Shaping a Nanobody to a Bacterial DUF1810 Protein

A tyrosine on one of the target's helices offered a binder two things at once: an aromatic ring to pack against and a hydroxyl group for hydrogen bonding. The target was a bacterial DUF1810 domain-containing protein, and the binder was a nanobody of 122 residues. All the structures and binding outcomes described here came from computation, and none was measured.

Target sequence: MEKFYSKEKQQKYSVIGIEFEEIPLQRFIAGHSGGIPLCSGYETALDEIRAGFKSSHWIWYIFPQLKGLTSDTVTEYYALDGRKEAEEFLNHEILGKRLAEISSALLGLENSDPVSVFGLVDAYKIRSCMTLFSEISDNDVFDRVLEKFCMGTKDEKTLEILR

Starting nanobody: QVQLVESGGGSVQPGESLRLSCQASGRISDFINMAWYRQAPGKQRELVARIWPGDITVYGDSAWGRFTISRDNTRNTVYLQMTSLNVEDTAVYYCNGHEPDPSNPEILLDYWGRGTQVTVSS

Backbone model:
């Protein structure tokens, strides 16, 4: 854990310990819209997946994971607060449908190597996301992505948080 | 390091309006979101409003229908337009923003201004 003290003494900020319970699903809508700096929206993310290569930044709000898996505060900002928020995401008319659509696009690729599609770090995020939604959704697309890209292996930390 | 500086606070009578401004020393287009919070004496700090790029907004219960958050990227400023002010709106109002750390983009920096006093009294 690192603490930073503002040189102005009047501004204070923390690298760790940001509270996110008050930040609703609108954070995902903002990401999907393409307005987040240095990042891409949903349409670009879908195009890149269909082309077989993630070339811009969007993983956190397109393929979210549960809170508690990492200390990275950008990842935790977008992370879902337990089963309840994950179900809200899945049942959201826009967010849930888009998650299913882009996951189905992955199944359409000839390539089954997640590192070549996402890079190493984001490949782990995909496994965490697919594990989460395979546990709470009746749609089998998430299990099929796990089988295609992750040899059917689930993220044990995600399973522990869900139980 | 970005500095957030609030202005526009002051003393007003019930029913009047104020517009608060939050000027950033850097580009607010680099922020994931920006917000106004307030803290009345003896109370916990509470969210007033938050804005994301694309003018996506949320409001706290006390602000709903009376306050409007907006942003101007060219002026690097976030505004809070307050109308129909009442005594319970007396508080220090703080500007807040979140920005990914340029040297480690997995870290989210949490910036706060010093606050500006708003006093509503007859």
């Amino acid at each position: 854990m690192e603490k930073f003290y503002s040189k102005e003494k009047q501004q204070k900020y923390s690298v760790i310990g940001i509270e996110f319970e008050e930040i609703p699903l609108q954070r995902f809508i903002a990401g999907h819209s393409g307005g987040i700096p240095l990042c891409s929206g949903y349409e670009t993310a879908l195009d890149e997946i269909r082309a077989g290569f993630k070339s811009s930044h969007w993983i956190w709000y397109i393929f979210p994971q549960l809170k508690g898996l990492t200390s990275d505060t950008v990842t935790e900002y977008y992370a879902l607060d337990g089963r309840k928020e994950a179900e809200e995401f899945l049942n959201h008319e826009i967010l849930g449908k888009r998650l299913a659509e882009i996951s189905s696009a992955l199944l359409g690729l000839e390539n089954s190597d997640p590192v070549s599609v996402f890079g190493l770090v984001d490949a782990y995020k995909i496994r965490s996301c697919m594990t989460l939604f395979s546990e709470i959704s009746d749609n089998d697309v998430f299990d099929r992505v796990l089988e295609k890209f992750c040899m059917g292996t689930k993220d044990e930390k995600t399973l522990e948080i869900l139980r | 390091q970005v500095q957030l500086v609030e202005s526009g606070g002051g003393s007003v009578q019930p029913g009047e309006s104020l517009r608060l401004s939050c000027q950033a020393s850097g580009r607010i287009s680099d922020f994931i979101n920006m917000a106004w919070y307030r803290q009345a004496p003896g109370k916990q700090r509470e969210l007033v409003a938050r804005i994301w790029p694309g003018d996506i907004t949320v409001y706290g219960d006390s602000a709903w229908g009376r306050f409007t958050i907006s942003r101007d990227n060219t002026r690097n400023t976030v505004y809070l337009q307050m109308t129909s002010l009442n005594v319970e709106d007396t508080a220090v109002y703080y500007c807040n923003g979140h920005e990914p750390d340029p040297s480690n983009p997995e870290i989210l920096l949490d910036y706060w201004g010093r606050g500006t006093q708003v006093t509503v009294s007859s």

Residues are numbered sequentially along each chain, not by an antibody scheme. The tyrosine was target Y77, and all three of the nanobody's binding loops reached it, through I32 and N33 in CDR1, W52 in CDR2 and L108 in CDR3. Nearby, binder E106 hydrogen-bonded to target T73, V74 and T75 and formed a salt bridge with target K125. Each variant was made from the best design so far, called the working design, and compared with it.

The first variant combined P to Y at position 53 in CDR2 with D to L at position 110 in CDR3. The proline had rested on target G35 and I36, while the aspartate only grazed target K12 and Y13. The pair was predicted to weaken binding and was dropped. No reliable binding pose emerged, and the loss could not be assigned to either mutation.

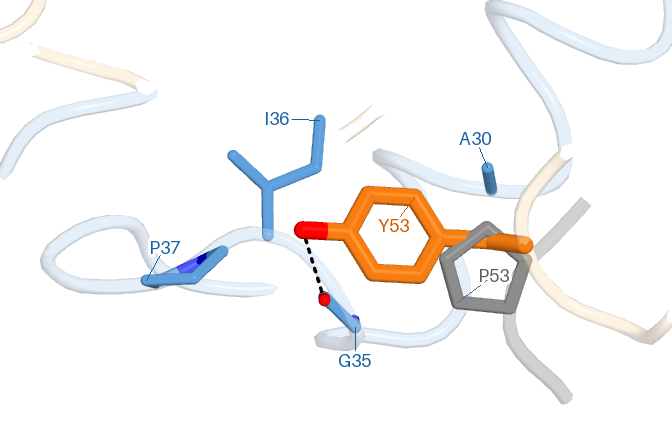
P to Y at position 53 near target A30, G35, I36 and P37, with the old side chain gray, the new one orange and target residues blue. Only one of the repeated predictions is pictured each time, with dashes for its possible hydrogen bonds; the text counts only contacts that most of the models share.

Next came W to I at position 52 in CDR2. The tryptophan had lain against target Q26, R27 and A30 and hydrogen-bonded to Y77. This variant underperformed in silico and was set aside. Its placement on the target was uncertain, probably because isoleucine has neither the broad face of an indole ring nor its hydrogen-bonding NH.

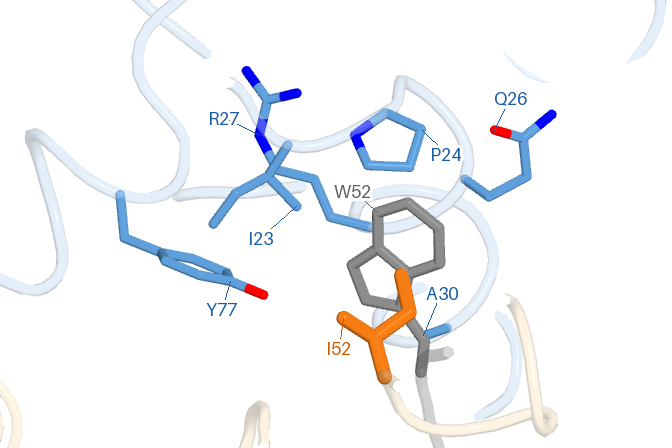
W to I at position 52, with target I23, P24, Q26, R27, A30 and Y77.

The proline against target G35 and I36 was then changed alone, P to L at position 53. Binding was predicted to weaken, so proline stayed. Again the model found no convincing pose. Both leucine and tyrosine are larger and more flexible than proline, which suggested that this spot favored a compact residue that stiffens the loop.

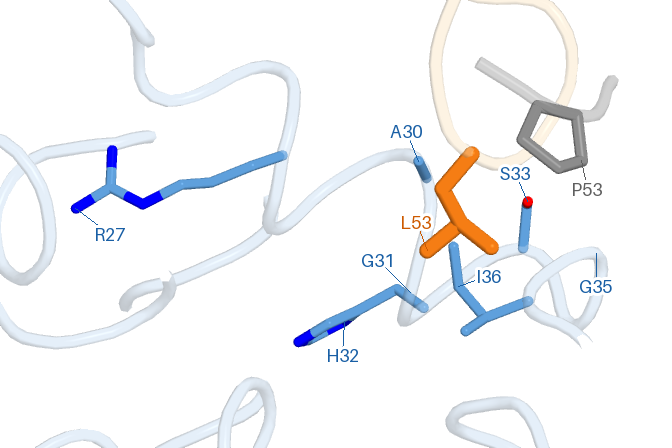
P to L at position 53, laid onto the earlier pose, with target R27, A30, G31, H32, S33, G35 and I36.

In CDR1, N to D at position 33 altered a side chain that hydrogen-bonded to target Y77. The mutation was predicted to strengthen binding greatly, and this variant became the working design. The pose shifted, and the aspartate kept the hydrogen bond while also packing against the tyrosine. A carboxylate is about the size of an amide but is a stronger acceptor for a phenolic hydroxyl, which may explain the gain.

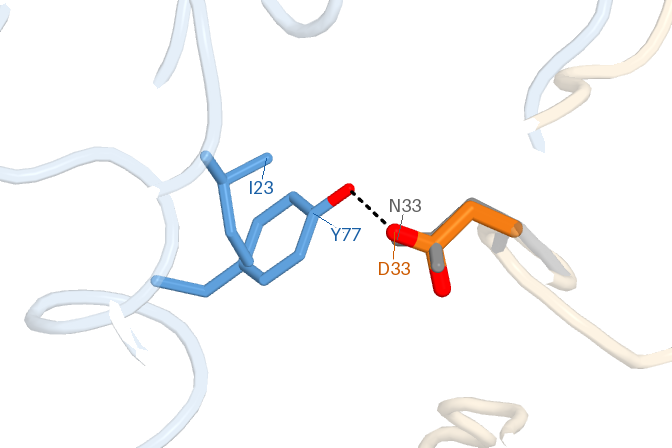
N to D at position 33, with target I23 and Y77 and the old binder laid onto the new pose.

The neighboring residue, which sat against target I36 and Y77, underwent I to L at position 32. Predicted binding was essentially unchanged, and isoleucine was retained. In an adjusted pose, leucine kept those contacts and also reached target Y78. This hydrophobic patch apparently accepted either shape.

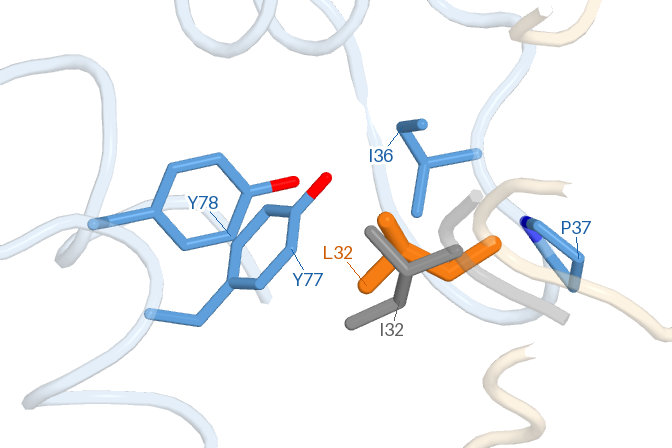
I to L at position 32, with target I36, P37, Y77 and Y78.

Another CDR1 variant paired S to D at position 29 with F to V at position 31. Both original residues merely brushed target P37. The variant underperformed in silico and was not kept. The pose moved, but the new residues touched P37 just as lightly, so the contacts did not explain the result.

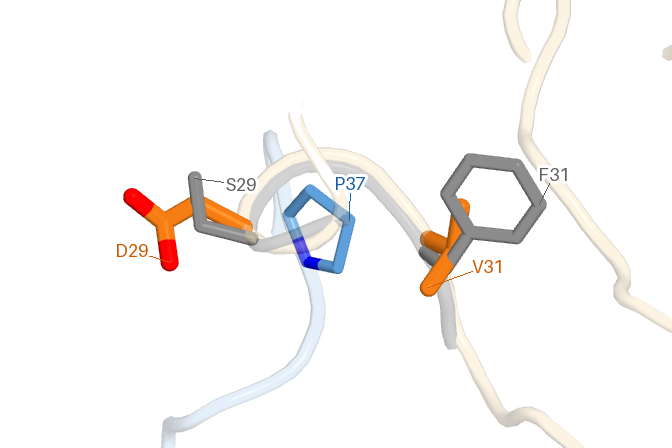
S to D at position 29 and F to V at position 31, with target P37 and the old binder laid onto the new pose.

In CDR3, L to N at position 108 replaced a residue that packed against target T73, V74 and Y77 and made a backbone hydrogen bond to T73. The change was predicted to weaken binding and was discarded. As the nanobody shifted, asparagine kept its links to T73 and V74 but lost Y77, while binder P105 met target H57. A polar amide was probably a poor substitute for leucine beside the aromatic ring.

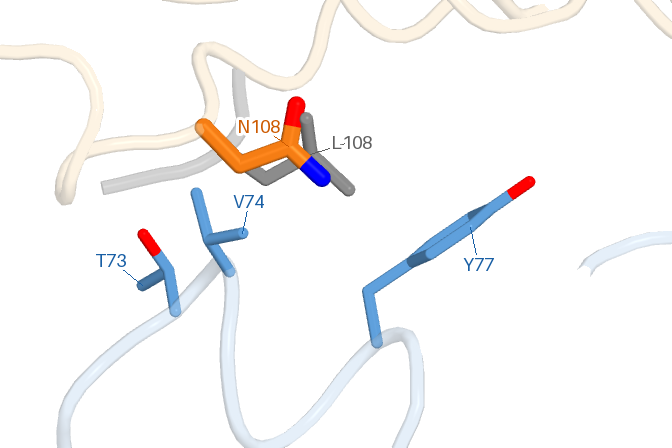
L to N at position 108, with target T73, V74 and Y77.

The mutation I to Q at position 56 affected a CDR2 residue lying on target Q26, I29 and A30. It underperformed in silico, leaving the working design as it was. In the altered pose, glutamine held only I29. This helical surface seemed to prefer a branched hydrophobic side chain to a flexible polar one.

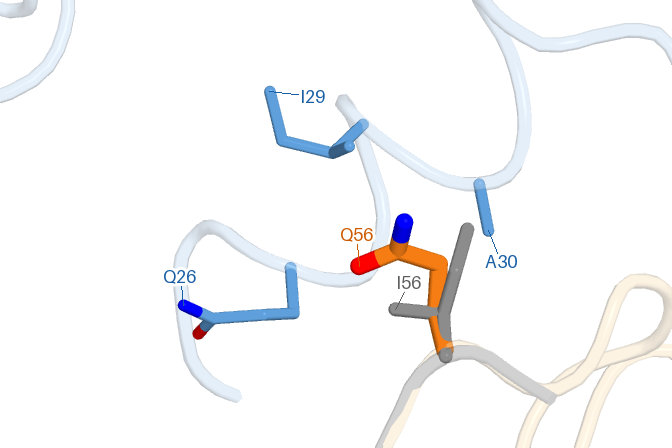
I to Q at position 56, with target Q26, I29 and A30 and the old binder laid onto the new pose.

D to K at position 33 was then tried with I to F at position 107. The aspartate had bonded to and packed against target Y77, whereas the CDR3 isoleucine only skimmed target T73 and V74. Binding was predicted to weaken sharply, and both mutations were rejected. No dependable pose was obtained. Replacing a short acceptor with a long, positive side chain was a plausible cause, although the phenylalanine could also have contributed.

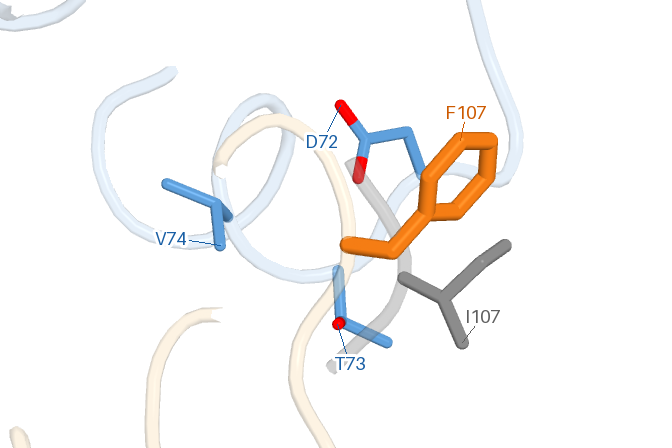
I to F at position 107, with target D72, T73 and V74.

The following variant carried T to S at position 57 in CDR2 and L to Y at position 109 in CDR3, where neither original residue had a consistent target contact. It outperformed the working design in silico and replaced it. The new residues also made no lasting contact, but the pose shifted so that binder P105 packed against target H57 and W60, and binder E106 hydrogen-bonded to W60. The benefit was presumably indirect and could not be credited to one mutation.

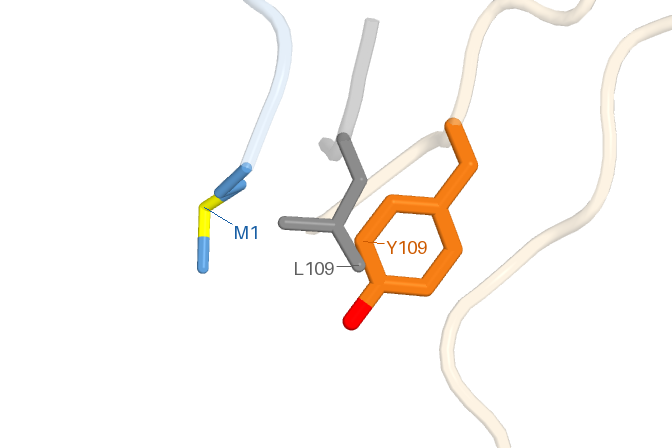
L to Y at position 109, with target M1.

Within CDR3, P to S at position 102 was combined with I to S at position 107. The proline had lightly touched target L38, and the isoleucine target T73 and V74. Together the mutations were predicted to weaken binding and were not carried forward. The serines kept those faint contacts, but in the shifted pose binder P105 left target W60 and binder E106 lost its backbone hydrogen bond to target T73. The loop may have become too flexible.

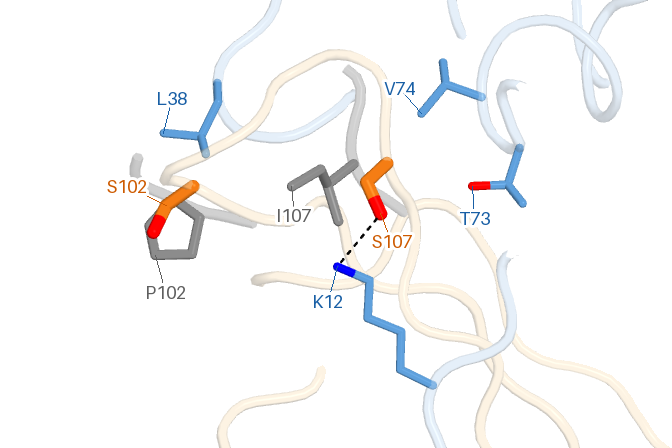
P to S at position 102 and I to S at position 107, with target K12, L38, T73 and V74 and the old binder laid onto the new pose.

Back in CDR1, D to L at position 30 changed a residue in glancing contact with target P37. The variant performed about equally in silico, so aspartate remained. Leucine was just as peripheral, which probably made its chemistry unimportant. The pose moved and binder E106 again lost its backbone bond to target T73, suggesting that this loss alone need not be costly.

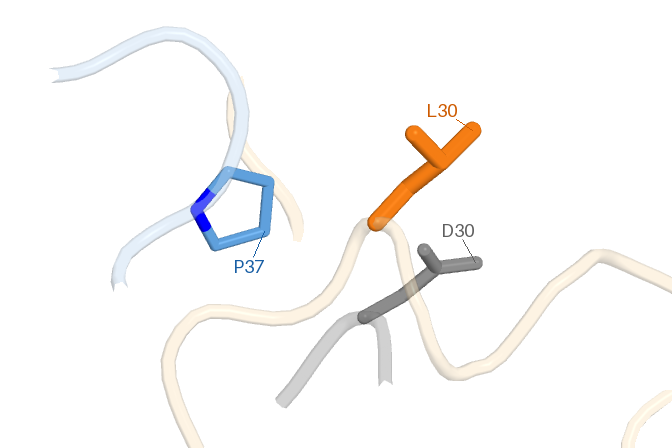
D to L at position 30, with target P37.

P to I at position 100 was accompanied by Y to L at position 109, which restored the original leucine. Neither outgoing CDR3 residue had touched the target consistently. This combination was predicted to strengthen binding and became the working design. L109 made no lasting contact, but I100 packed against target W60 and V74. With the change in pose, binder H98 left target Y77 and binder E106 left W60. The new hydrophobic packing may have outweighed these losses, though neither mutation was tested alone.

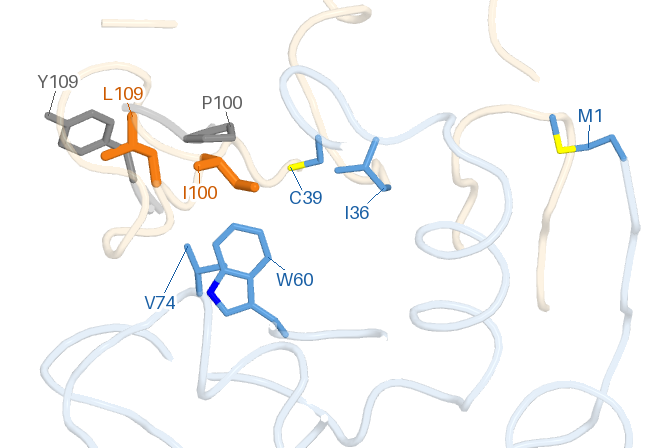
P to I at position 100 and Y to L at position 109, with target M1, I36, C39, W60 and V74.

Further along CDR3, P to I at position 105 replaced a residue that by then only brushed target H57, W60 and V74. The variant outperformed the working design in silico and was adopted. Isoleucine packed against target L38, H57 and W60, probably filling a hydrophobic patch that proline could hardly reach. The nanobody also resettled: its L47 and V58 met target Y5 and its Y59 met target M1, while its I100 left target V74.

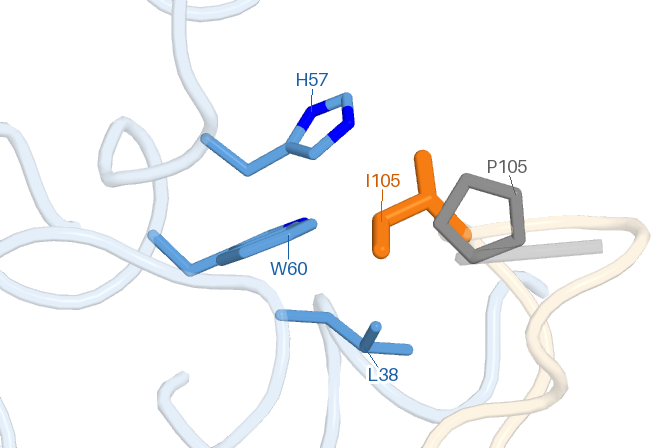
P to I at position 105, with target L38, H57 and W60.

I to Q at position 105 was then paired with S to M at position 57. The isoleucine had packed against target L38, H57 and W60, and the serine had grazed target E2. Binding was predicted to weaken greatly, and the variant was dropped. Glutamine stayed against H57 and W60 and hydrogen-bonded to H57, but lost L38. Methionine found no steady partner. In the shifted pose binder I100 regained target V74, but binder W52, Y59 and D61 lost contacts with target I23, M1 and Y5, respectively. The new hydrogen bond seemingly could not make up for the lost interactions, although the two mutations' effects could not be separated.

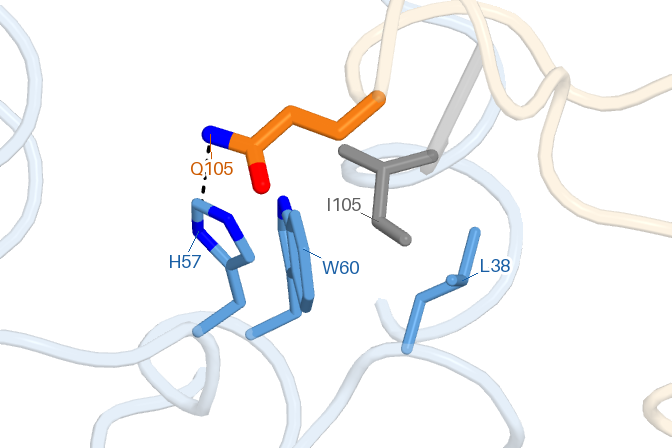
I to Q at position 105, with target L38, H57 and W60.

The best design overall therefore carried N to D at position 33, T to S at position 57, P to I at position 100 and P to I at position 105. It far outperformed the starting nanobody in silico, and its interface was predicted with confidence.

Final nanobody: QVQLVESGGGSVQPGESLRLSCQASGRISDFIDMAWYRQAPGKQRELVARIWPGDISVYGDSAWGRFTISRDNTRNTVYLQMTSLNVEDTAVYYCNGHEIDPSNIEILLDYWGRGTQVTVSS

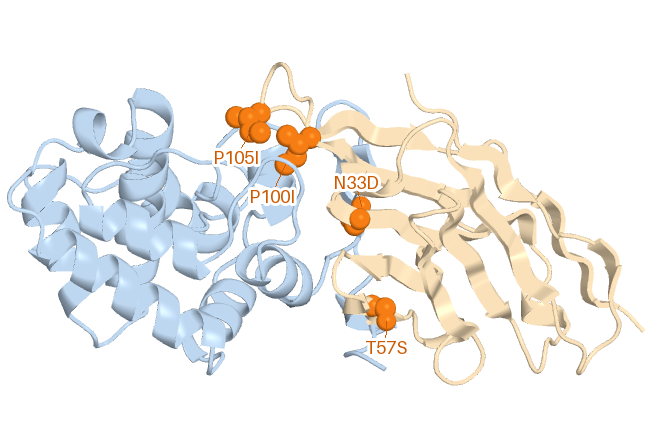
The whole final complex, with the target pale blue, the binder pale orange and side chains that differ from the start as orange spheres.

The predictions favored a binder that surrounded target Y77 with a short, acidic acceptor at position 33, tryptophan at 52, leucine at 108 and either isoleucine or leucine at 32. They also favored compact proline at 53 against target G35, and branched hydrophobic side chains at 56, against target Q26, I29 and A30, and at 105, against target L38, H57 and W60. Isoleucine at 100, which ended up against L38, had less direct support. Binder E106, with its hydrogen bonds and its salt bridge to target K125, and the backbone pairing of binder Y59 and D61 with target Y5 completed the core of the modelled interface, but these residues were never varied. The changes to avoid were polar amides at the hydrophobic positions, a smaller aliphatic residue at 52, larger residues at 53 and, probably, a positive charge at 33.